The target was acylphosphatase from Hyphomicrobiales.

Target sequence: MTTDPLTVHVAIEGRVQGVGYRAWCADEAAARDLSGWVRNVTGGAVEAVFTGPSDSVVDMLDALWHGPPFARVSLIRDLEAAEPASGAFAVRESA

Starting antibody Fv: VH: QVQLQESGPGLVKPSETLSLTCTVSGFSINNNGDHWVRQAPGKGLEWLGVIYNNGNTQYNTPFTSRLTISVDTSKNQFSLKLSSVTAADTAVYYCAREKILNQTHWGQGTLVTVSS VL: EIVLTQSPDFQSVTPKEKVTITCRASQSIGSFLHWYQQKPDQSPKLLIKHASVPNSGIPSRFSGSGSGTDFTLTINSLEAEDAATYYCQQYTSYPYTFGQGTKLEIK

The two are predicted to dock like this:
């Protein structure tokens, strides 16, 4: 059963930079046909937006805990609301 | 259809190691999180830990020195070992696997009693 | 560690009634909360994910709301089969934690 579209804006904290997290995240989001983006931010977190069917978005949020080898996620939290994304999932420049 | 089944001894003596295996049928194990959760008789649920396909683990704080979770991808199995058990470790032990599309699948649970 | 406190611990309910169960987190968890149903002698079953998203196959009478520290599970018209213990669970930080449970029995 598909539910209404959902957009989430999250910070992912832990050992998540320099371990291939963004590329892994983009691959996982694309496999779920999600729109959005992922980027590194100053301070060591990864920031992401996901837009798609609510089941798929929540599945992605659960998957974020996995990460690529050598990643170790300690916290995933909401950030301010973001505009829904469209198109292919992208890796953005670091902020 | 995905099914999980816990197996292992139902009775363990104090100070020994509790050892359980979860056998998963019906799907690929790629990028899944595999969890152990327990429930003491008449009590609530307690998360023990998780292992991912890449071998990364996270354990609940009280168990970090006694708990080992491992995976055997060739057998589609993951396992729990809890050392130095006491009567407080008596519980129904559940395995659970996170899957794509938020279908968390739980085993039926197996009672392990710790008794002299 | 994030503590989740449910209310009530127990409620005896009549079919067709509206039932609400609350979960209060010891610190903000955003919307990172799942609701589970556990019937006697059965394993838990995911009902509501991420505070408000019904899991696939869940009857429409179940809904979730809330964010931050205060969350509610609602059963709009209770069915006899809904007698069970309900748990909230947070997934914003390890260790994952569960509420103590809310047991619903049919009057």
């Amino acid at each position: 059963m598909t539910t209404d579209p959902l957009t989430v804006h999250v910070a992912i904290e832990g050992r998540v930079q320099g371990v291939g997290y963004r590329a892994w995240c983009a691959d996982e989001a694309a496999a779920r046909d999600l729109s959005g983006w992922v980027r590194n931010v100053t301070g060591g977190a990864v920031e992401a937006v996901f837009t798609g069917p609510s089941d798929s978005v929540v599945d992605m949020l659960d998957a974020l805990w996995h990460g690529p080898p050598f990643a170790r996620v300690s916290l995933i939290r909401d950030l301010e609301a973001a505009e829904p994304a469209s198109g292919a999932f992208a890796v953005r420049e670091s902020a | 259809q995905v099914q999980l089944q816990e197996s292992g001894p139902g009775l363990v003596k104090p100070s020994e190691t509790l050892s359980l295996t979860c056998t998963v049928s019906g799907f690929s194990i790629n990028n899944n999180g595999d969890h152990w959760v327990r429930q003491a008789p008449g009590k609530g649920l307690e998360w023990l830990g998780v292992i991912y396909n890449n071998g990364n683990t996270q354990y609940n704080t009280p168990f970090t020195s006694r708990l080992t979770i491992s995976v055997d991808t060739s057998k589609n199995q993951f396992s729990l070992k809890l050392s130095s058990v006491t009567a407080a470790d008596t519980a129904v032990y559940y395995c659970a696997r996170e899957k794509i599309l938020n279908q968390t699948h739980w085993g039926q649970g197996t009672l392990v009693t710790v008794s002299s | 560690e994030i503590v989740l406190t449910q209310s009530p611990d127990f409620q005896s309910v009549t079919p067709k009634e509206k039932v609400t169960i609350t979960c209060r987190a010891s610190q903000s968890i955003g919307s990172f909360l799942h609701w589970y149903q556990q019937k006697p002698d059965q394993s838990p079953k995911l009902l509501i994910k991420h505070a408000s998203v019904p899991n696939s196959g869940i009857p429409s009478r179940f809904s979730g709301s809330g964010s931050g520290t205060d969350f509610t599970l609602t059963i709009n018209s209770l069915e006899a089969e809904d007698a069970a213990t309900y748990y909230c669970q947070q997934y914003t930080s390890y260790p994952y934690t569960f509420g103590q449970g809310t047991k619903l029995e049919i009057k």

Every structure and binding effect described here was predicted by computation, not measured.

The first variant changed heavy Asn53 to Lys in CDR-H2 (numbering runs sequentially along each chain) and was predicted to impair binding severely. The asparagine had only grazed target His66, and the variant could not be placed confidently, so the contacts offered no explanation. The starting design remained the parent, the best design so far.

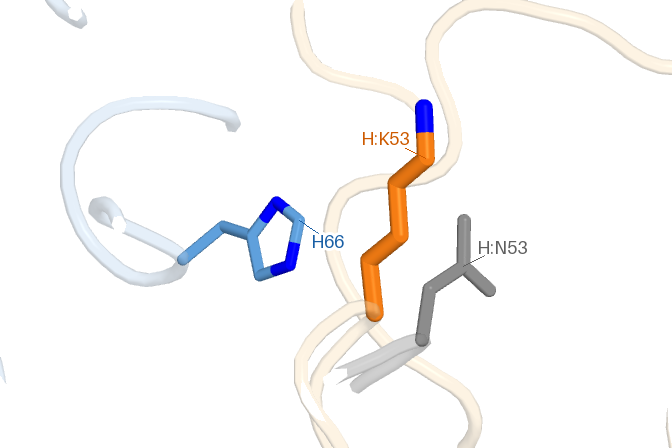
Heavy Asn53 to Lys overlaid on the parent's pose near target His66, with the old side chain gray, the new orange and the target blue. Here and below, any dashes link polar atoms that lie close in one sampled model; the text follows the consensus of the predictions, so the two can differ.

Light Lys49 to His, Ser56 to Phe and Ser93 to Tyr were together predicted to impair binding greatly. No reliable pose emerged. Light Lys49, a framework residue, had formed a salt bridge with target Asp55, which a mostly neutral histidine would probably not sustain. The serines had made little contact, although their bulky replacements could also have contributed.

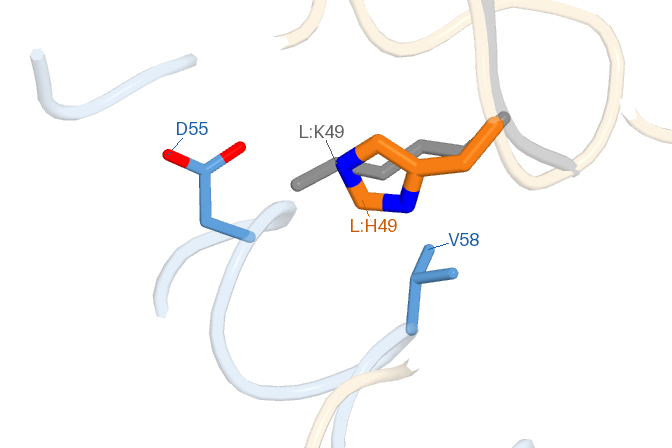
Light Lys49 to His overlaid on the parent's pose, with target Asp55 and Val58.

Combining heavy Thr57 to Gln with light His50 to Ile and Ser56 to Ile was predicted to impair binding. Heavy position 57 lost its backbone hydrogen bond to target Arg72. In CDR-L2, light Ile50 kept target Val58 but traded Leu61 for Leu6. Hydrogen bonds to target Val73 and Asp59 also disappeared, suggesting a disturbance spread across the interface.

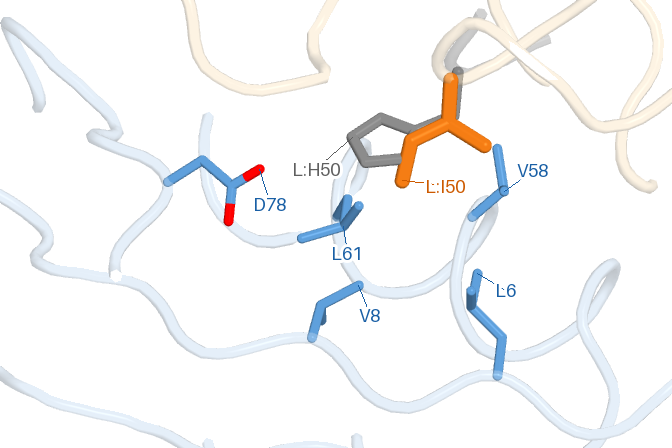
Light His50 to Ile among target Leu6, Val58 and Leu61.

Heavy Gln58 to Asp, heavy Lys99 to Leu and light Tyr96 to Arg were jointly predicted to improve binding, and this variant became the parent. Heavy Asp58 replaced hydrogen bonds to target Arg72 and Val73 with a salt bridge to Arg72. The other two positions kept their contacts, while light Tyr91 lost its hold on target Leu61 and Trp65. The charge pair was a plausible cause, but was never tested alone.

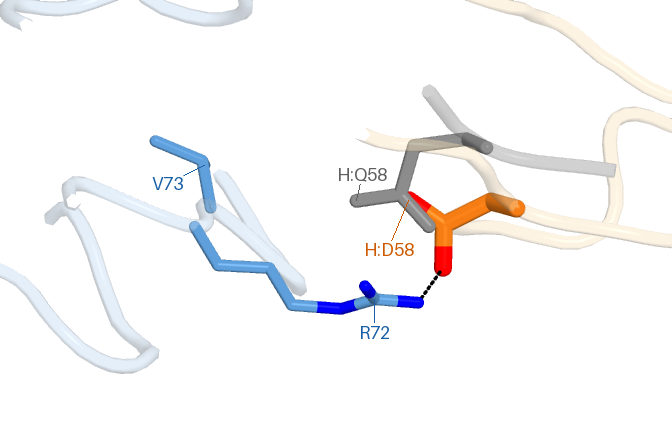
Heavy Gln58 to Asp beside target Arg72 and Val73.

Pairing heavy Leu101 to Phe with light Thr92 to Leu was predicted to impair binding sharply. These CDR3 residues had hydrogen-bonded through their backbones to target Asp59 and Ile76, respectively. Larger side chains may have prevented such a close approach, but the new pose was too uncertain to tell.

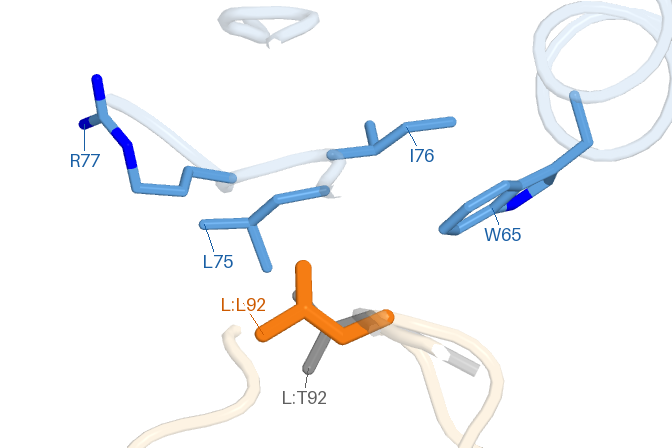
Light Thr92 to Leu near target Trp65, Leu75, Ile76 and Arg77.

On its own, heavy Ile100 to Gly in CDR-H3 was predicted to improve binding, and it was carried forward. Both residues merely brushed target Asp59, but heavy Asn54 gained a hydrogen bond to the backbone of target Pro69. Removing the branched side chain may have let the loops settle differently.

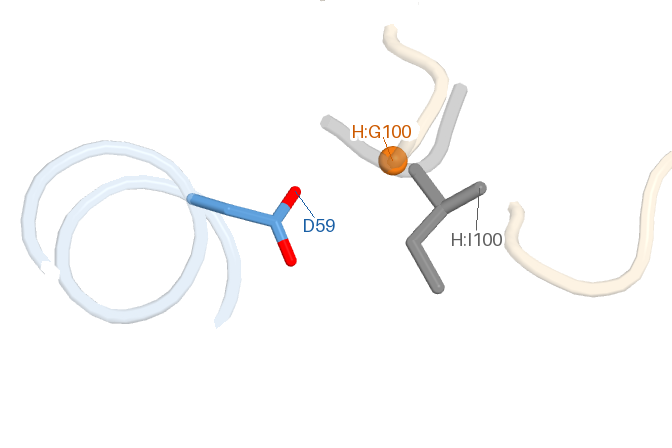
Heavy Ile100 to Gly beside target Asp59.

Light Gly30 to Glu and Ser93 to Glu were predicted to impair binding greatly, leaving no dependable pose. Light Gly30 had lain near target Asp78, and light Ser93 near target Trp65, Ser74 and Leu75. Charge repulsion at the first site or a partly buried charge at the second could have been responsible.

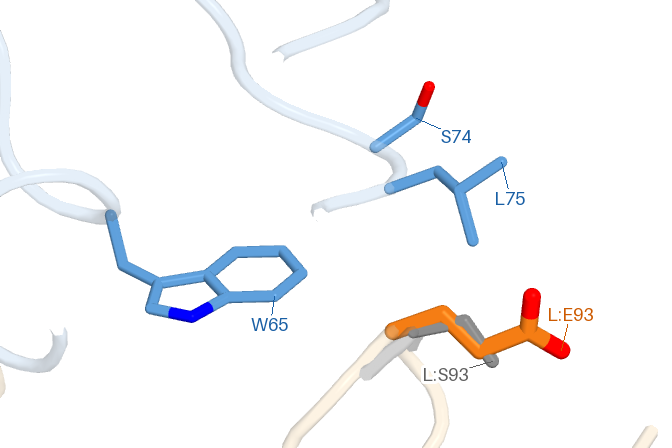
Light Ser93 to Glu overlaid on the parent's pose, with target Trp65, Ser74 and Leu75.

A variant carrying heavy Asn54 to Ile, heavy Asn56 to Met and light Lys49 to Tyr was predicted to impair binding severely. Its placement was uncertain. The asparagines had hydrogen-bonded to the target backbone at Pro69 and Ala71, which hydrophobic side chains could hardly reproduce, and tyrosine lacked the charge to pair with target Asp55.

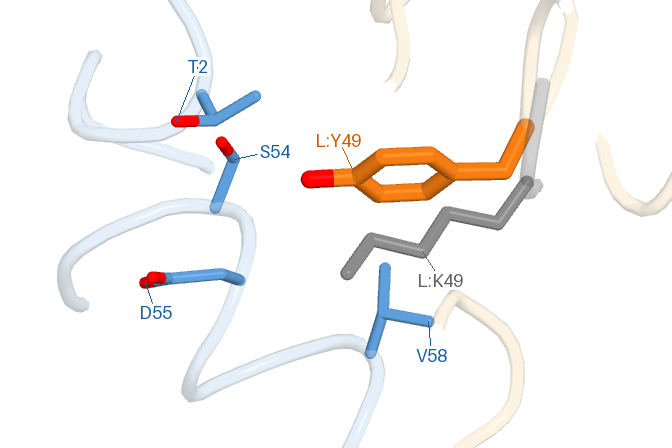
Light Lys49 to Tyr near target Ser54, Asp55 and Val58.

Heavy Asn53 to Lys, retried on the current parent, was predicted to impair binding. This time the lysine rested against target His66, while heavy Asn32 lost contact with target Ala63. Accommodating the longer side chain may have cost more than its new contact returned.

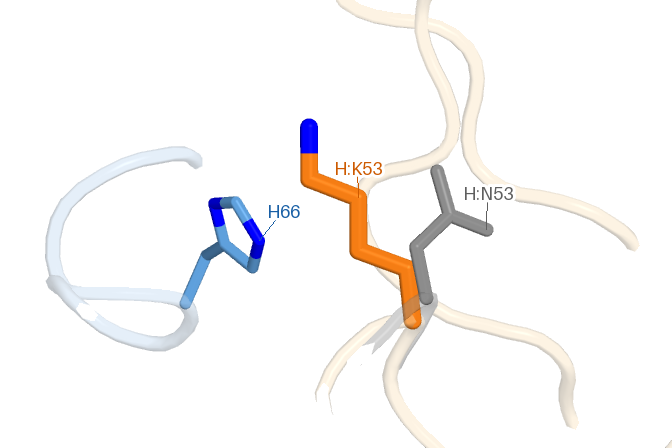
Heavy Asn53 to Lys beside target His66.

Together, heavy Asn54 to His and light Tyr94 to Asn were predicted to improve binding, and both entered the parent. Where heavy Asn54 had bonded to the backbone of target Pro69, histidine hydrogen-bonded to target His66 and the backbone of His66 and Gly67, and lay against His66 and Pro69. A ring able both to pack and to hydrogen-bond seemed to suit this helix end. Heavy Asn32 and Asn56 gained hydrogen bonds to target Asp59 and Pro69, respectively. Light Asn94 stayed against target Trp65, and its share could not be separated.

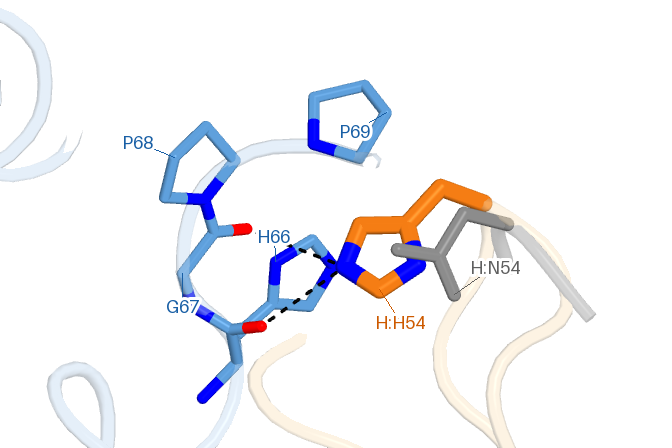
Heavy Asn54 to His with target His66, Gly67, Pro68 and Pro69.

Heavy Glu98 to Tyr with light Tyr91 to Ser was predicted to impair binding substantially. The first mutation removed a like charge near target Asp62. However, light position 91 lost its backbone hydrogen bond to target Trp65, which the parent had regained, and heavy Asn32, His54 and Asn56 lost hydrogen bonds too. Any electrostatic relief was apparently outweighed.

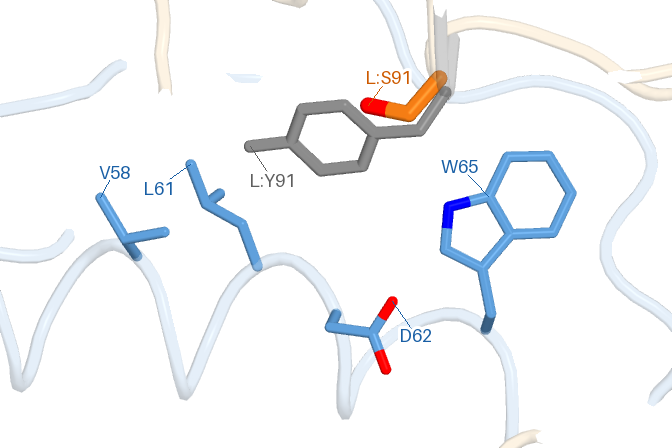
Light Tyr91 to Ser near target Leu61, Asp62 and Trp65.

Changing heavy Asn32 to Asp, Tyr52 to Asp and His54 to Asn was predicted to impair binding greatly. In CDR-H1, heavy Asp32 faced target Asp59 with a like charge in place of a hydrogen bond. Heavy position 52 lost its aromatic packing against target Trp65 and His66, and heavy position 54 retreated to target Pro69.

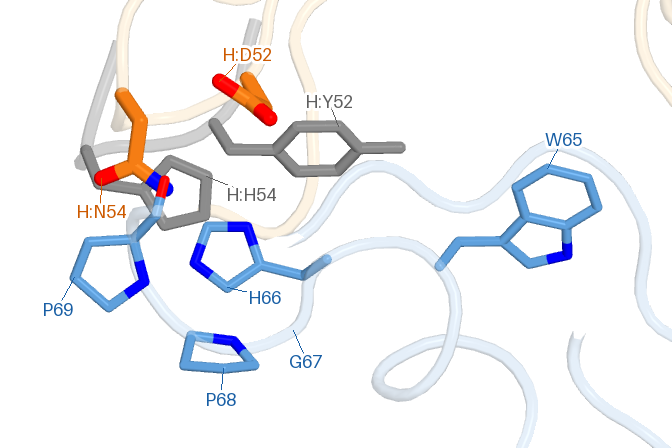
Heavy His54 to Asn and Tyr52 to Asp along target Trp65 through Pro69.

With heavy Gly100 to Lys, predicted binding was essentially unchanged, so the parent kept glycine. Lysine likewise only skimmed target Asp59. Since a long side chain was tolerated, the earlier gain probably reflected the removal of isoleucine more than a need for glycine.

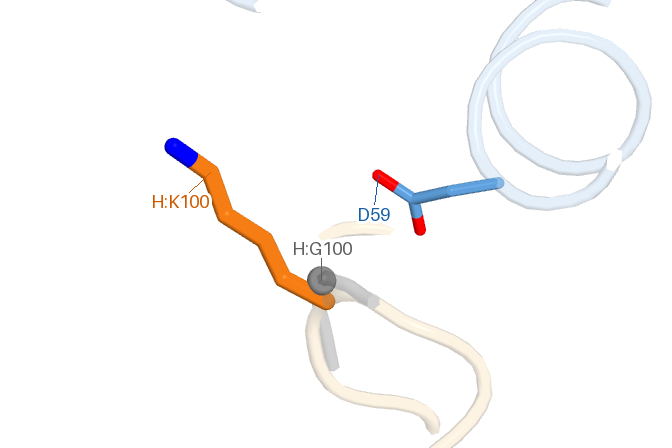
Heavy Gly100 to Lys beside target Asp59.

The single mutation light Arg96 to Leu in CDR-L3 was predicted to impair binding severely. No trustworthy pose remained. By then the arginine made only glancing contact with target Trp65, so its direct contacts did not explain its importance.

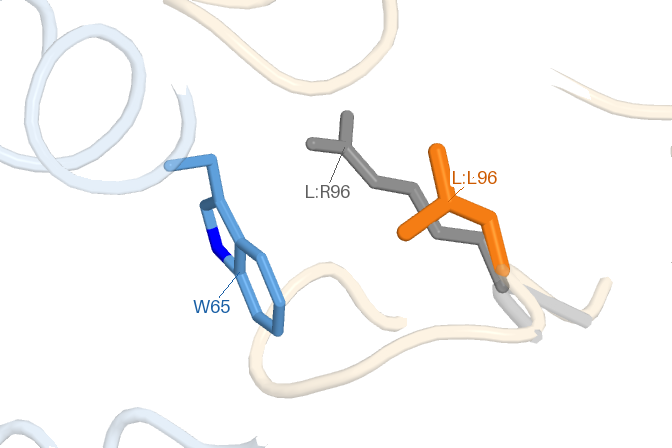
Light Arg96 to Leu overlaid on the parent's pose, with target Trp65.

Heavy Asn32 to Asp, heavy Tyr52 to Phe and light Phe32 to Leu were predicted to impair binding sharply. Heavy Phe52 preserved the packing against target Trp65 and His66, but heavy Asp32 again confronted target Asp59. In CDR-L1, the smaller light Leu32 kept target Ile76 and Asp78 but lost Val10, Leu61 and Arg77. Both repulsion and thinner packing were plausible causes.

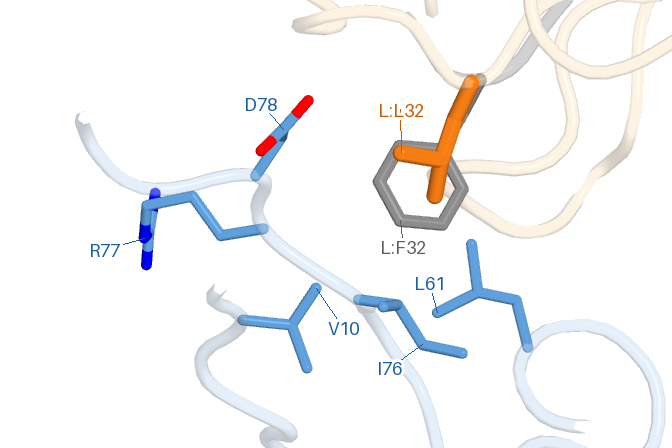
Light Phe32 to Leu among target Val10, Leu61, Ile76, Arg77 and Asp78.

Heavy Thr57 to Glu left predicted binding about the same and was not kept. The hydrogen bond to target Arg72 ran through this residue's backbone and survived, while the added charge formed no salt bridge.

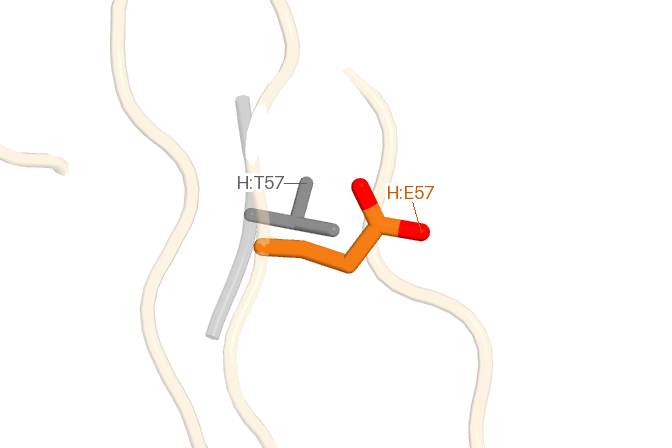
Heavy Thr57 to Glu, with no target residue close enough to draw.

In combination, heavy Asn32 to Asp, heavy His54 to Asn and light Val53 to Leu were predicted to impair binding greatly. Light Leu53 still touched target Ser54. Heavy Asn54 bonded to the target backbone but lacked the ring's packing, and heavy Asp32 again sat near target Asp59. That repulsion was a recurring suspect, though never isolated.

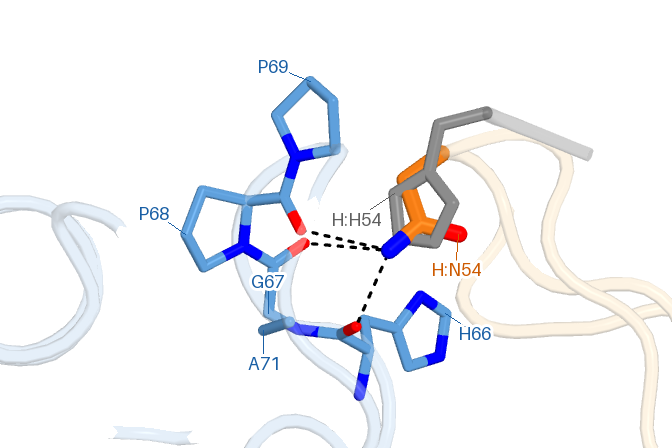
Heavy His54 to Asn with target His66 through Pro69 and Ala71.

The best design overall carried heavy Asn54 to His, Gln58 to Asp, Lys99 to Leu and Ile100 to Gly, plus light Tyr94 to Asn and Tyr96 to Arg. Together they were predicted to improve binding greatly over the start.

Final sequence: VH: QVQLQESGPGLVKPSETLSLTCTVSGFSINNNGDHWVRQAPGKGLEWLGVIYNHGNTDYNTPFTSRLTISVDTSKNQFSLKLSSVTAADTAVYYCARELGLNQTHWGQGTLVTVSS VL: EIVLTQSPDFQSVTPKEKVTITCRASQSIGSFLHWYQQKPDQSPKLLIKHASVPNSGIPSRFSGSGSGTDFTLTINSLEAEDAATYYCQQYTSNPRTFGQGTKLEIK

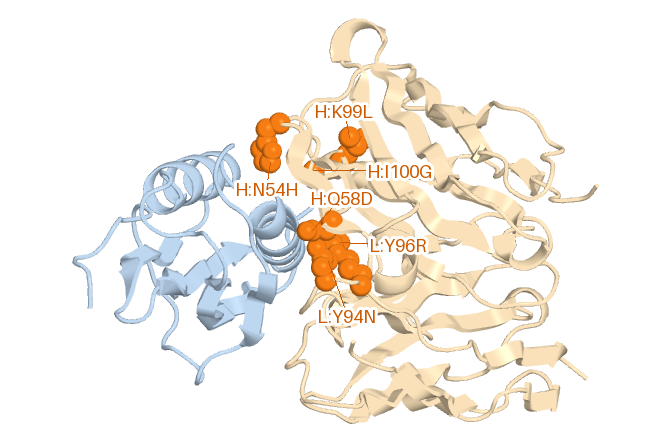
The final complex, with the target pale blue, the binder pale orange and the mutated side chains as orange spheres.

For this target, the predictions favored complementary charges, with heavy Asp58 facing target Arg72 and light Lys49 facing target Asp55. They favored rings for packing: heavy Tyr52 against target Trp65 and His66, light His50 against target Val58 and Leu61, and light Phe32 against the target strands around Val10 and Ile76. Hydrogen-bonding heavy His54 and Asn56 suited the target's helix end and following loop, and neutral heavy Asn32 suited target Asp59.

The predictions also favored keeping light Arg96 and the backbone hydrogen bonds of heavy Thr57, heavy Leu101, light Tyr91 and light Thr92. Single mutations argued against lysine at heavy 53, isoleucine at heavy 100 and leucine at light 96. Combined mutations argued, less directly, against placing acids beside target Asp59 or Asp78, shrinking heavy Tyr52 or light Phe32, and making the polar CDR-H2 contacts hydrophobic.